Fitting an antibody to a halobacterial output domain

How do you grip a protein surface where greasy side chains and prolines lie among acidic groups? Nonpolar patches gain from being covered, but a carboxylate that loses its water needs a polar partner in return. That is the problem at this site on a halobacterial output domain-containing protein from Halobacteria, and the binder facing it is an antibody Fv.

Target sequence: MSTVDSSSTSAADGETSVSFAVVEAVSAAVETPPLELPPLARAIDPDALNALFTDSRPGSQVEFRYAGCVVTVRSDRTVTVSADD

Starting antibody: VH: DVQLQESGPSLVKPSQTLSLTCSVTGDSRRSRGWSWIRKFPGNRLEYMGYVSNKGKLYYNPSLKSRISITRDTSKNQYYLDLNSVTTEDTATYYCANAHFDYWGQGTLVTVSA VL: DIVLTQSPATLSVTPGNSVSLSCRASQSVYNIFHWYQQKSHESPRLLIKYVSRRESGIPSRFRGRGRGTRFRLSINSVETEDFGMYFCQQASQGTVTFGGGTKLEIK

The predicted pose of the binder on its target:
Amino acid sequence: MSTVDSSSTSAADGETSVSFAVVEAVSAAVETPPLELPPLARAIDPDALNALFTDSRPGSQVEFRYAGCVVTVRSDRTVTVSADD
Amino acid sequence: DVQLQESGPSLVKPSQTLSLTCSVTGDSRRSRGWSWIRKFPGNRLEYMGYVSNKGKLYYNPSLKSRISITRDTSKNQYYLDLNSVTTEDTATYYCANAHFDYWGQGTLVTVSA
Amino acid sequence: DIVLTQSPATLSVTPGNSVSLSCRASQSVYNIFHWYQQKSHESPRLLIKYVSRRESGIPSRFRGRGRGTRFRLSINSVETEDFGMYFCQQASQGTVTFGGGTKLEIK
Repeated sequence: MSTVDSSSTSAADGETSVSFAVVEAVSAAVETPPLELPPLARAIDPDALNALFTDSRPGSQVEFRYAGCVVTVRSDRTVTVSADD
Repeated sequence: DVQLQESGPSLVKPSQTLSLTCSVTGDSRRSRGWSWIRKFPGNRLEYMGYVSNKGKLYYNPSLKSRISITRDTSKNQYYLDLNSVTTEDTATYYCANAHFDYWGQGTLVTVSA
Repeated sequence: DIVLTQSPATLSVTPGNSVSLSCRASQSVYNIFHWYQQKSHESPRLLIKYVSRRESGIPSRFRGRGRGTRFRLSINSVETEDFGMYFCQQASQGTVTFGGGTKLEIK
């Protein structure tokens, strides 16, 4: 598969860190078992990412590259994954 | 749904090779690979290794010199070989898919002279 | 390797009461953290994936939470079918480890 589908995973229940939602979404999008993915910490500080979305305001988002994808985390704690140009 | 079943000998002598088969049936299209896990007496679980649908392998470093995982995709079967076993390899052996949401029933293998 | 330490080793509870099971990691866990239930003579059953996402068919009385090195599984109003072993699991950078387990038993 040469094009990574957009996929979306939510951590909106407040119990799951957005960092775990990123790993879940990227694993699905690239069809790679999560244990084969590179450590998230090499792409973004997972603690900093999680802290940004603890009390984030509507409309906030972060975009970064991970595992060959462009990952977007939004203020409602949804995660989308798309192909890296 | 996916069904997994382990098969192989229940008794193996020390120094021999333990060989097990994981047979996969049902709709396995969403599985990305297959793992072997074992449970020792006393309830300790140990991850042994993994083979992806594309043939990528991972072995637990503690087993790396003794373990081999292979596959026959035409039969949808996945194989575990563990060389030079000792009584400490006595365990229930499981196969599972890469997301760990499907597991086989497990097979007890006793290593005894 | 990341060592997962589960506590308590055994937890006795009267059905209807609530419990919390602990899993502590020797290093921060960011990629995979899952909980399993294993009843006598059965295979492990995935309960909760990615810390808090219940697997299909798992009752809402099971809840997971945690981050970094500290994770918990809560079971509200324990039912008789809940007794058995519970294991935590992490996977990161190609390594997979399990906790030593907590036995949930009837008081």

All structures and binding outcomes here come from computation, and none has been measured. Antibody residues are marked HC (heavy chain) or LC (light chain), and unmarked residues belong to the target. Numbering is sequential along each chain and follows no antibody scheme. Each candidate is built on, and compared with, the current lead, which at first is the starting antibody.

1. Introduced together, Y to W at LC position 30 and Y to R at LC position 50 give a far weaker predicted affinity. In the lead, LC Y30 in CDR-L1 rests against P46 and D47 and hydrogen bonds to D47, while LC Y50 in CDR-L2 lies on F20 and E24. Tryptophan lacks the hydroxyl and arginine gives up the aromatic ring. Either could matter, but the candidate has no reliable pose to inspect, and both mutations are dropped.

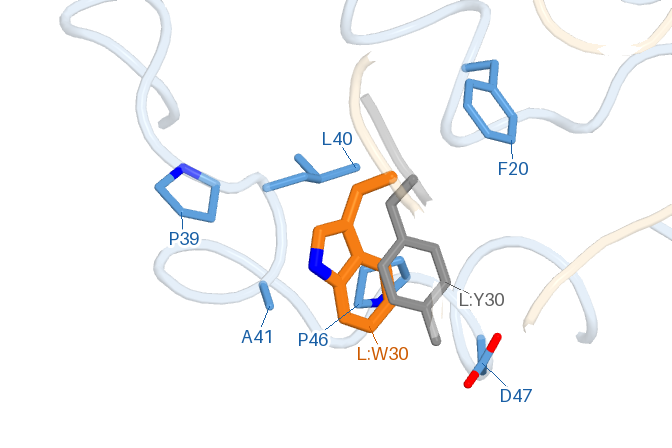
Y to W at LC position 30 near target P46 and D47, with the old side chain in gray, the new one in orange and target residues in blue. Dashes in these pictures mark polar contacts in a single prediction; only those that persist from model to model count as bonds in the text.

2. If F to I at LC position 33 is applied, binding is expected to fall sharply. This CDR-L1 phenylalanine is one of several LC side chains gathered around F20. Isoleucine is also hydrophobic, but it is shorter and branched, and probably cannot stand in for a flat ring. No credible complex emerges, so LC F33 stays.

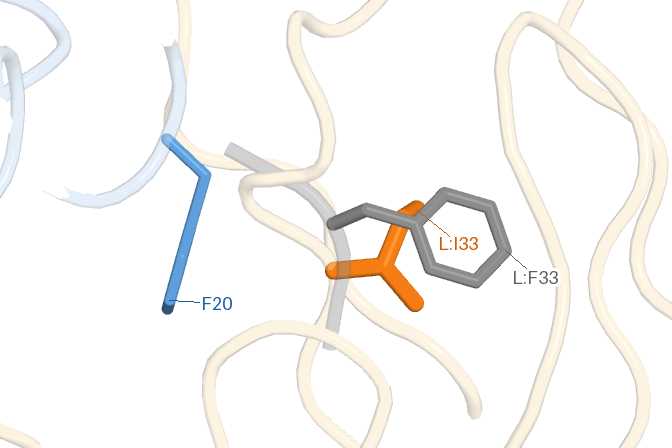
F to I at LC position 33, with target F20.

3. For the antibody carrying A to G at HC position 98, the modelled association is favored over the current lead. The CDR-H3 alanine sits against P33, whereas glycine only grazes P33, P34 and L35. Losing a methyl group may let the loop and its neighbors settle more comfortably on this proline-rich stretch. Consistent with that, LC Y50 now also reaches V23 and P34. This candidate becomes the current lead.

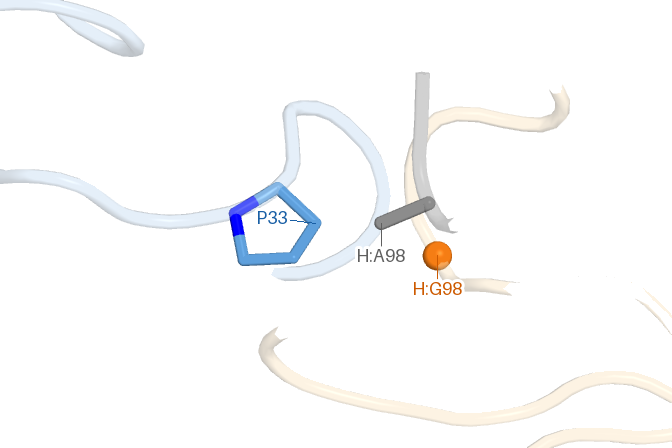
A to G at HC position 98, with target P33.

4. Modelling I to L at LC position 32 suggests much poorer binding. The CDR-L1 isoleucine presses against P34, and with leucine the antibody cannot be placed with confidence. The two side chains are isomers, so the likely issue is shape: moving the branch one carbon outward may spoil a snug fit. The lead keeps isoleucine.

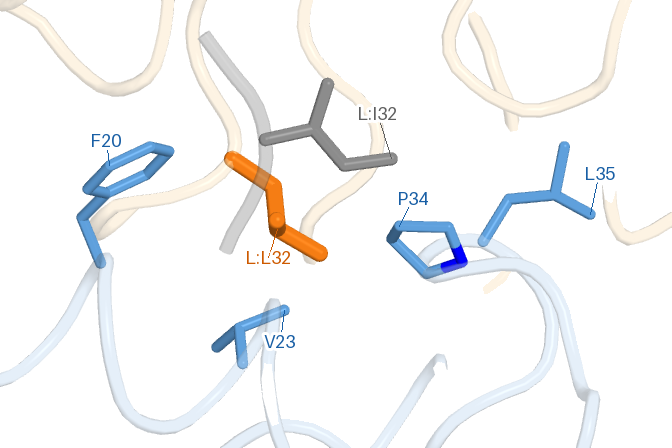
I to L at LC position 32, amid target F20, V23, P34 and L35.

5. Combining V to I at LC position 29 with Y to T at LC position 30 greatly reduces predicted engagement relative to the current lead. LC V29 touches F20, where an extra carbon could crowd the fit. Threonine keeps a hydroxyl at LC position 30 but probably cannot reach D47 or cover P46 as tyrosine does. The pose is uncertain, the two effects cannot be separated, and neither mutation is kept.

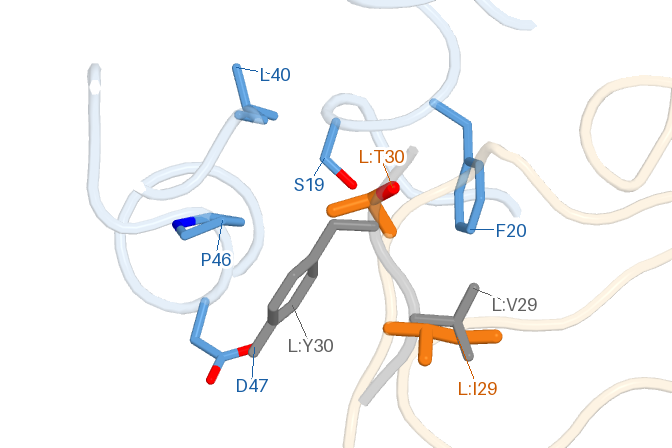
V to I at LC position 29 and Y to T at LC position 30, overlaid on the lead's pose near target F20, P46 and D47.

6. The prediction for R to I at LC position 53 places it below the current lead. The CDR-L2 arginine lies along E24 and forms a salt bridge with it. Isoleucine still touches E24 but offers nothing to its charge, which suggests that the ion pair contributes more than nonpolar contact alone can supply. Arginine is retained.

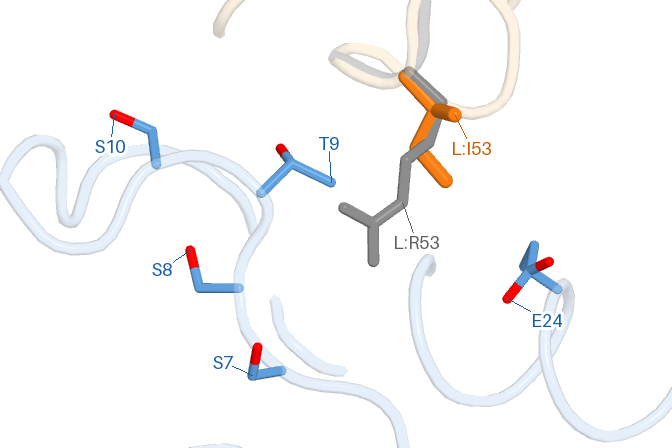
R to I at LC position 53, with target S10 and E24.

7. Introduced as a pair, F to Y at HC position 100 and Y to L at LC position 50 leave the computed affinity badly compromised. HC F100 in CDR-H3 only brushes L35, while LC Y50 spreads across F20, V23, E24 and P34. Leucine may be too small to cover that surface, and the new HC hydroxyl may lack a partner. With no dependable pose, both remain conjectures, and the lead is unchanged.

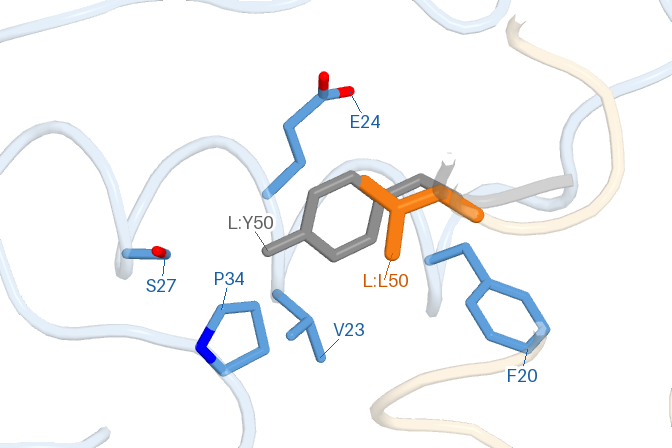
Y to L at LC position 50, facing target F20, V23, E24 and P34.

8. If G to E at HC position 98 is applied, predicted binding drops steeply. Glycine makes only glancing contact with P33, P34 and L35, and the glutamate version yields no convincing complex. Since even alanine fares worse than glycine, space here is probably tight, and these nonpolar neighbors would do little to stabilize a charge. Glycine stays.

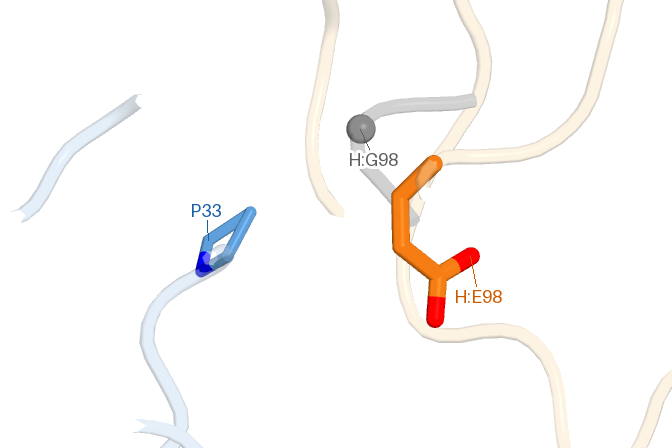
G to E at HC position 98, with target P33.

9. With V to Y at LC position 96, the modelled association is strongly disfavored relative to the current lead. This CDR-L3 valine just reaches L35, and the tyrosine version has no trustworthy pose. A light contact need not mean spare room: the large ring may collide with the target or disturb nearby antibody loops. The mutation is discarded.

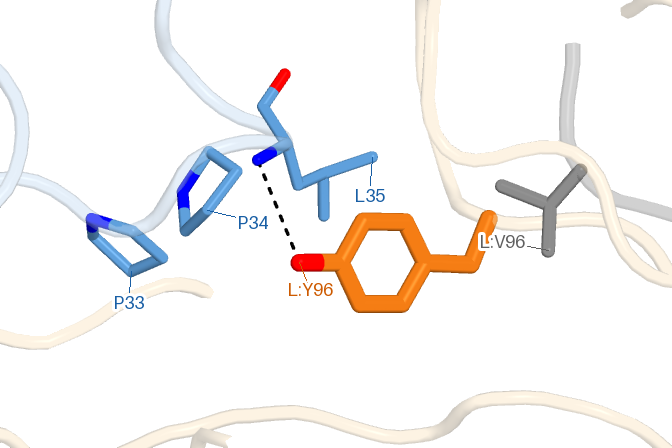
V to Y at LC position 96, near target P33, P34 and L35.

10. Evaluating H to Q at HC position 99 points to far poorer predicted binding. The CDR-H3 histidine rests on P33, whereas glutamine finds no lasting contact with the target. Elsewhere, HC R32 gains contact with T32 but loses its salt bridge to E31, and LC Y50 slips off V23. A flat ring against proline seems to help hold the surrounding interface in place, and the lead keeps it.

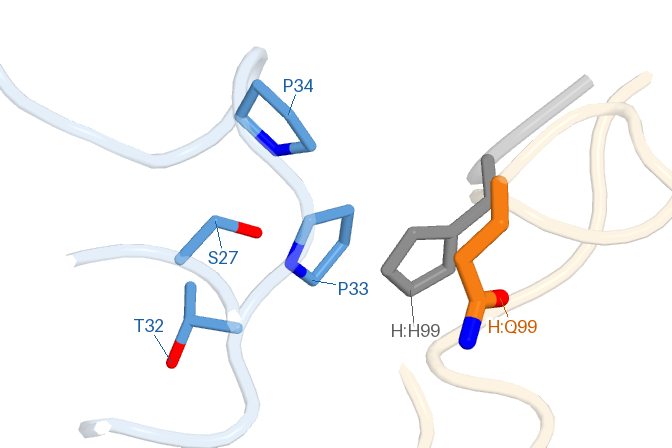
H to Q at HC position 99, near target T32, P33 and P34.

11. The computed effect of I to M at LC position 32 is a large loss of engagement. Isoleucine's contact with P34 gives way to a complex too uncertain to interpret. Methionine is longer, unbranched and more flexible. Together with the leucine result, this suggests that the position needs isoleucine's compact shape as well as its hydrophobicity, so LC I32 remains.

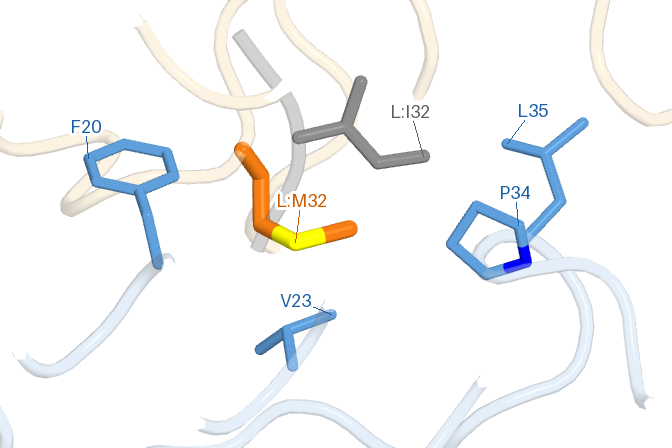
I to M at LC position 32, overlaid on the lead's pose among target F20, V23, P34 and L35.

12. Modelling places S to E at HC position 35, together with R to F at LC position 53, far below the current lead. The CDR-H1 serine makes only faint contact with L35, an unpromising neighbor for a carboxylate. Phenylalanine, like isoleucine before it, cannot replace the salt bridge from LC R53 to E24. No reliable pose shows how much each mutation costs, and both are set aside.

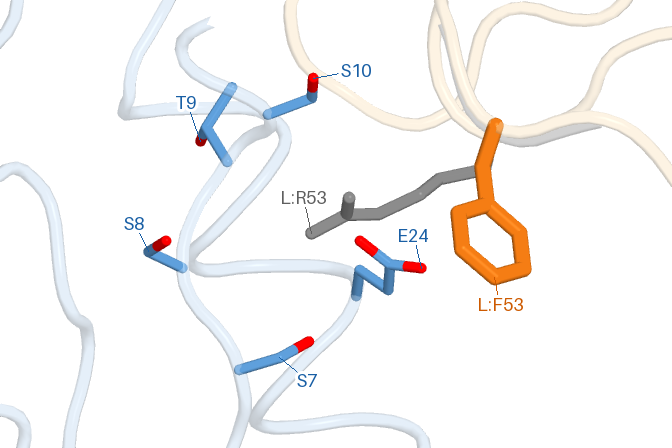
R to F at LC position 53, overlaid on the lead's pose near target S10 and E24.

13. Introduced together, R to K at HC position 32 and N to D at LC position 31 give a greatly improved predicted affinity. In CDR-H1, lysine keeps arginine's contact with P33 but gives up its salt bridge and backbone hydrogen bond to E31. In CDR-L1, aspartate keeps asparagine's contact with V23 and its hydrogen bond to the L40 backbone, losing those to the P38 backbone and Y66. These losses do not explain the gain. However, the backbone of neighboring LC Y30 now hydrogen bonds to S19 and the F20 backbone, so CDR-L1 may be better seated. Neither mutation can be credited alone, and both enter the current lead.

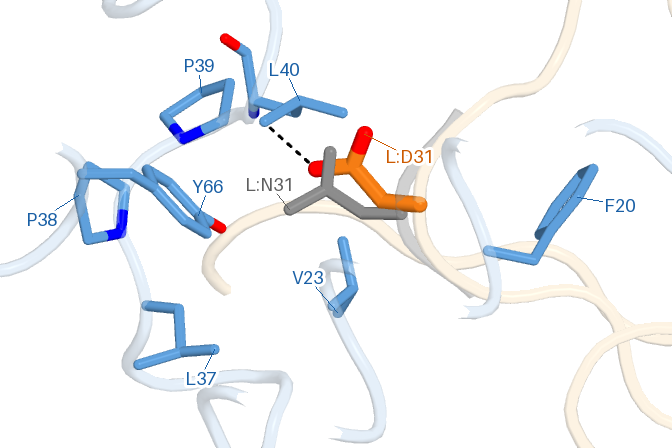
N to D at LC position 31, with target V23, P38, L40 and Y66.

14. If K to H at HC position 32 and I to M at LC position 32 are applied, binding is expected to go down substantially. The pose shifts: histidine touches E31 and T32 as well as P33, while methionine leaves P34 and L35 for S19 and V23. Fresh contacts appear, including HC Y47 on L35, but HC H99 loses P33, LC V29 loses F20, and the LC Y30 backbone lets go of S19. Methionine is a plausible cause given its earlier result, although histidine is never tested alone. Neither is kept.

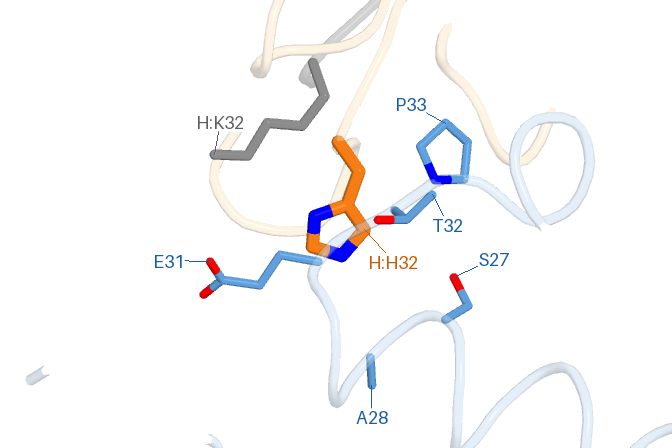
K to H at HC position 32, with target E31, T32 and P33.

15. For the candidate carrying S to K at HC position 52 and F to Y at LC position 33, the predicted association is much less favorable than the current lead's. The CDR-H2 serine skims E36, so lysine could in principle pair with that acid, but no confident complex forms. Tyrosine, meanwhile, adds a hydroxyl to a ring that rests on F20, possibly burying a polar group. The cause is unresolved and the lead stands.

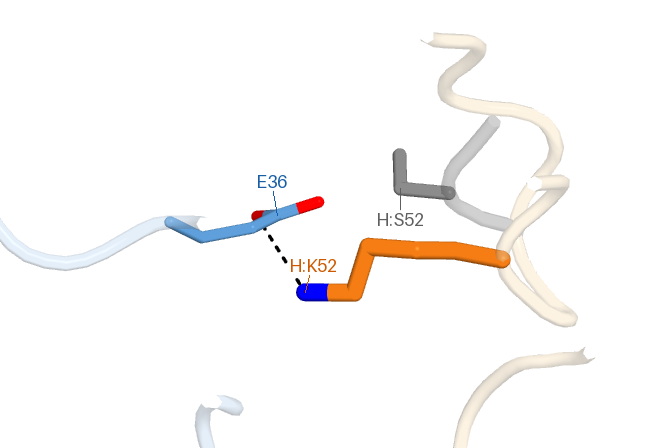
S to K at HC position 52, with target E36.

16. Modelling Q to E at LC position 93 suggests a severe loss of binding. The CDR-L3 glutamine lies against L37 and P39, and the glutamate version cannot be positioned reliably. Their shapes are nearly identical, so the likely cost is putting a negative charge against a nonpolar patch on an already acidic protein. Glutamine is retained.

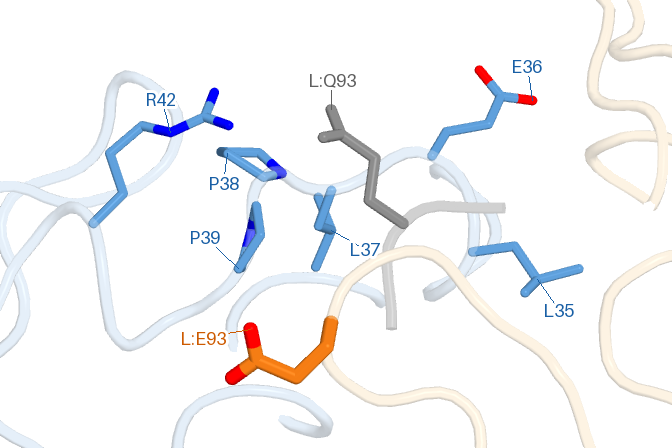
Q to E at LC position 93, overlaid on the lead's pose near target E36, L37 and P39.

17. Changing Y to D at HC position 50 and Y to M at HC position 58 sharply reduces computed engagement. Both lie in CDR-H2, where HC Y50 covers L35 and E36 and hydrogen bonds to E36, and HC Y58 touches them only lightly. Aspartate would remove a ring and bring like charges together, though the uncertain pose and the second mutation prevent a firm assignment. Neither is carried forward.

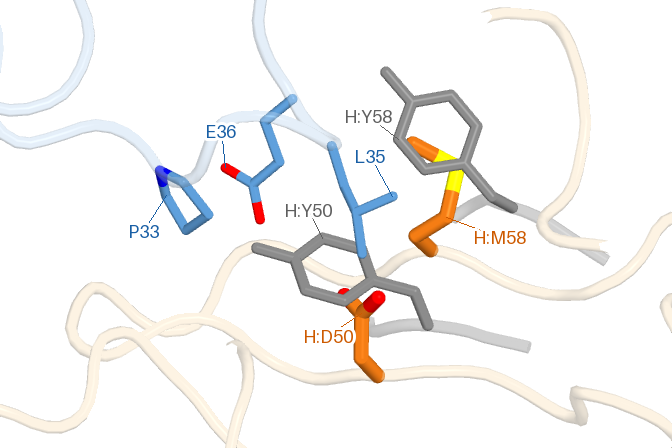
Y to D at HC position 50 and Y to M at HC position 58, with target P33, L35 and E36.

The best design overall is candidate 13, which carries A to G at HC position 98, R to K at HC position 32 and N to D at LC position 31. Its interface is modelled with confidence, and its predicted binding is far better than the starting antibody's.

Final antibody: VH: DVQLQESGPSLVKPSQTLSLTCSVTGDSRRSKGWSWIRKFPGNRLEYMGYVSNKGKLYYNPSLKSRISITRDTSKNQYYLDLNSVTTEDTATYYCANGHFDYWGQGTLVTVSA VL: DIVLTQSPATLSVTPGNSVSLSCRASQSVYDIFHWYQQKSHESPRLLIKYVSRRESGIPSRFRGRGRGTRFRLSINSVETEDFGMYFCQQASQGTVTFGGGTKLEIK

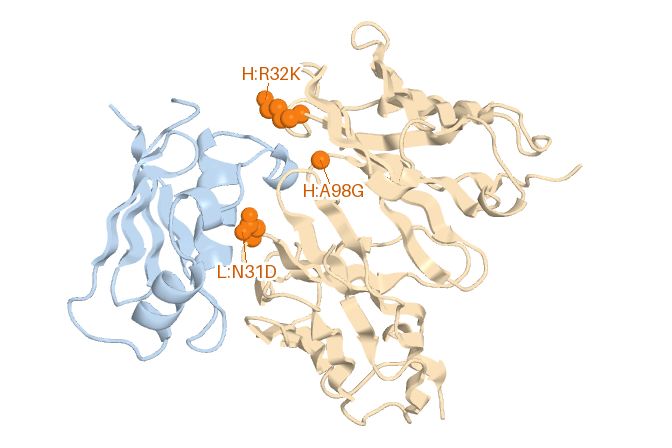
The final complex, with the target in pale blue, the antibody in pale orange and side chains that differ from the start as orange spheres.

So what does this target want? The predictions favor a close nonpolar fit around F20, supplied by LC V29, F33, Y50, V51 and F71, with an aromatic ring at LC position 33. Along P33 to L35, they favor a flat ring at HC H99, a compact branched side chain at LC I32 and no side chain at HC G98, with HC F100 resting on L35. Against L37 and P39, they prefer neutral LC Q93.

The target's acids are met by positive charges or hydrogen bond donors: LC R53 at E24, framework LC R65 at E15, HC Y50 at E36 and LC Y30 at D47. Of these, only LC R53 is tested alone. HC K32 and LC D31 are favored as a pair, alongside backbone hydrogen bonds from LC Y30 to S19 and F20.

The predictions argue against extra bulk at HC position 98 or LC position 96, acids at HC position 98 or LC position 93, and a hydrophobic replacement for the arginine facing E24. They also caution against assuming that a similar side chain will do, since even isoleucine to leucine is costly in these models.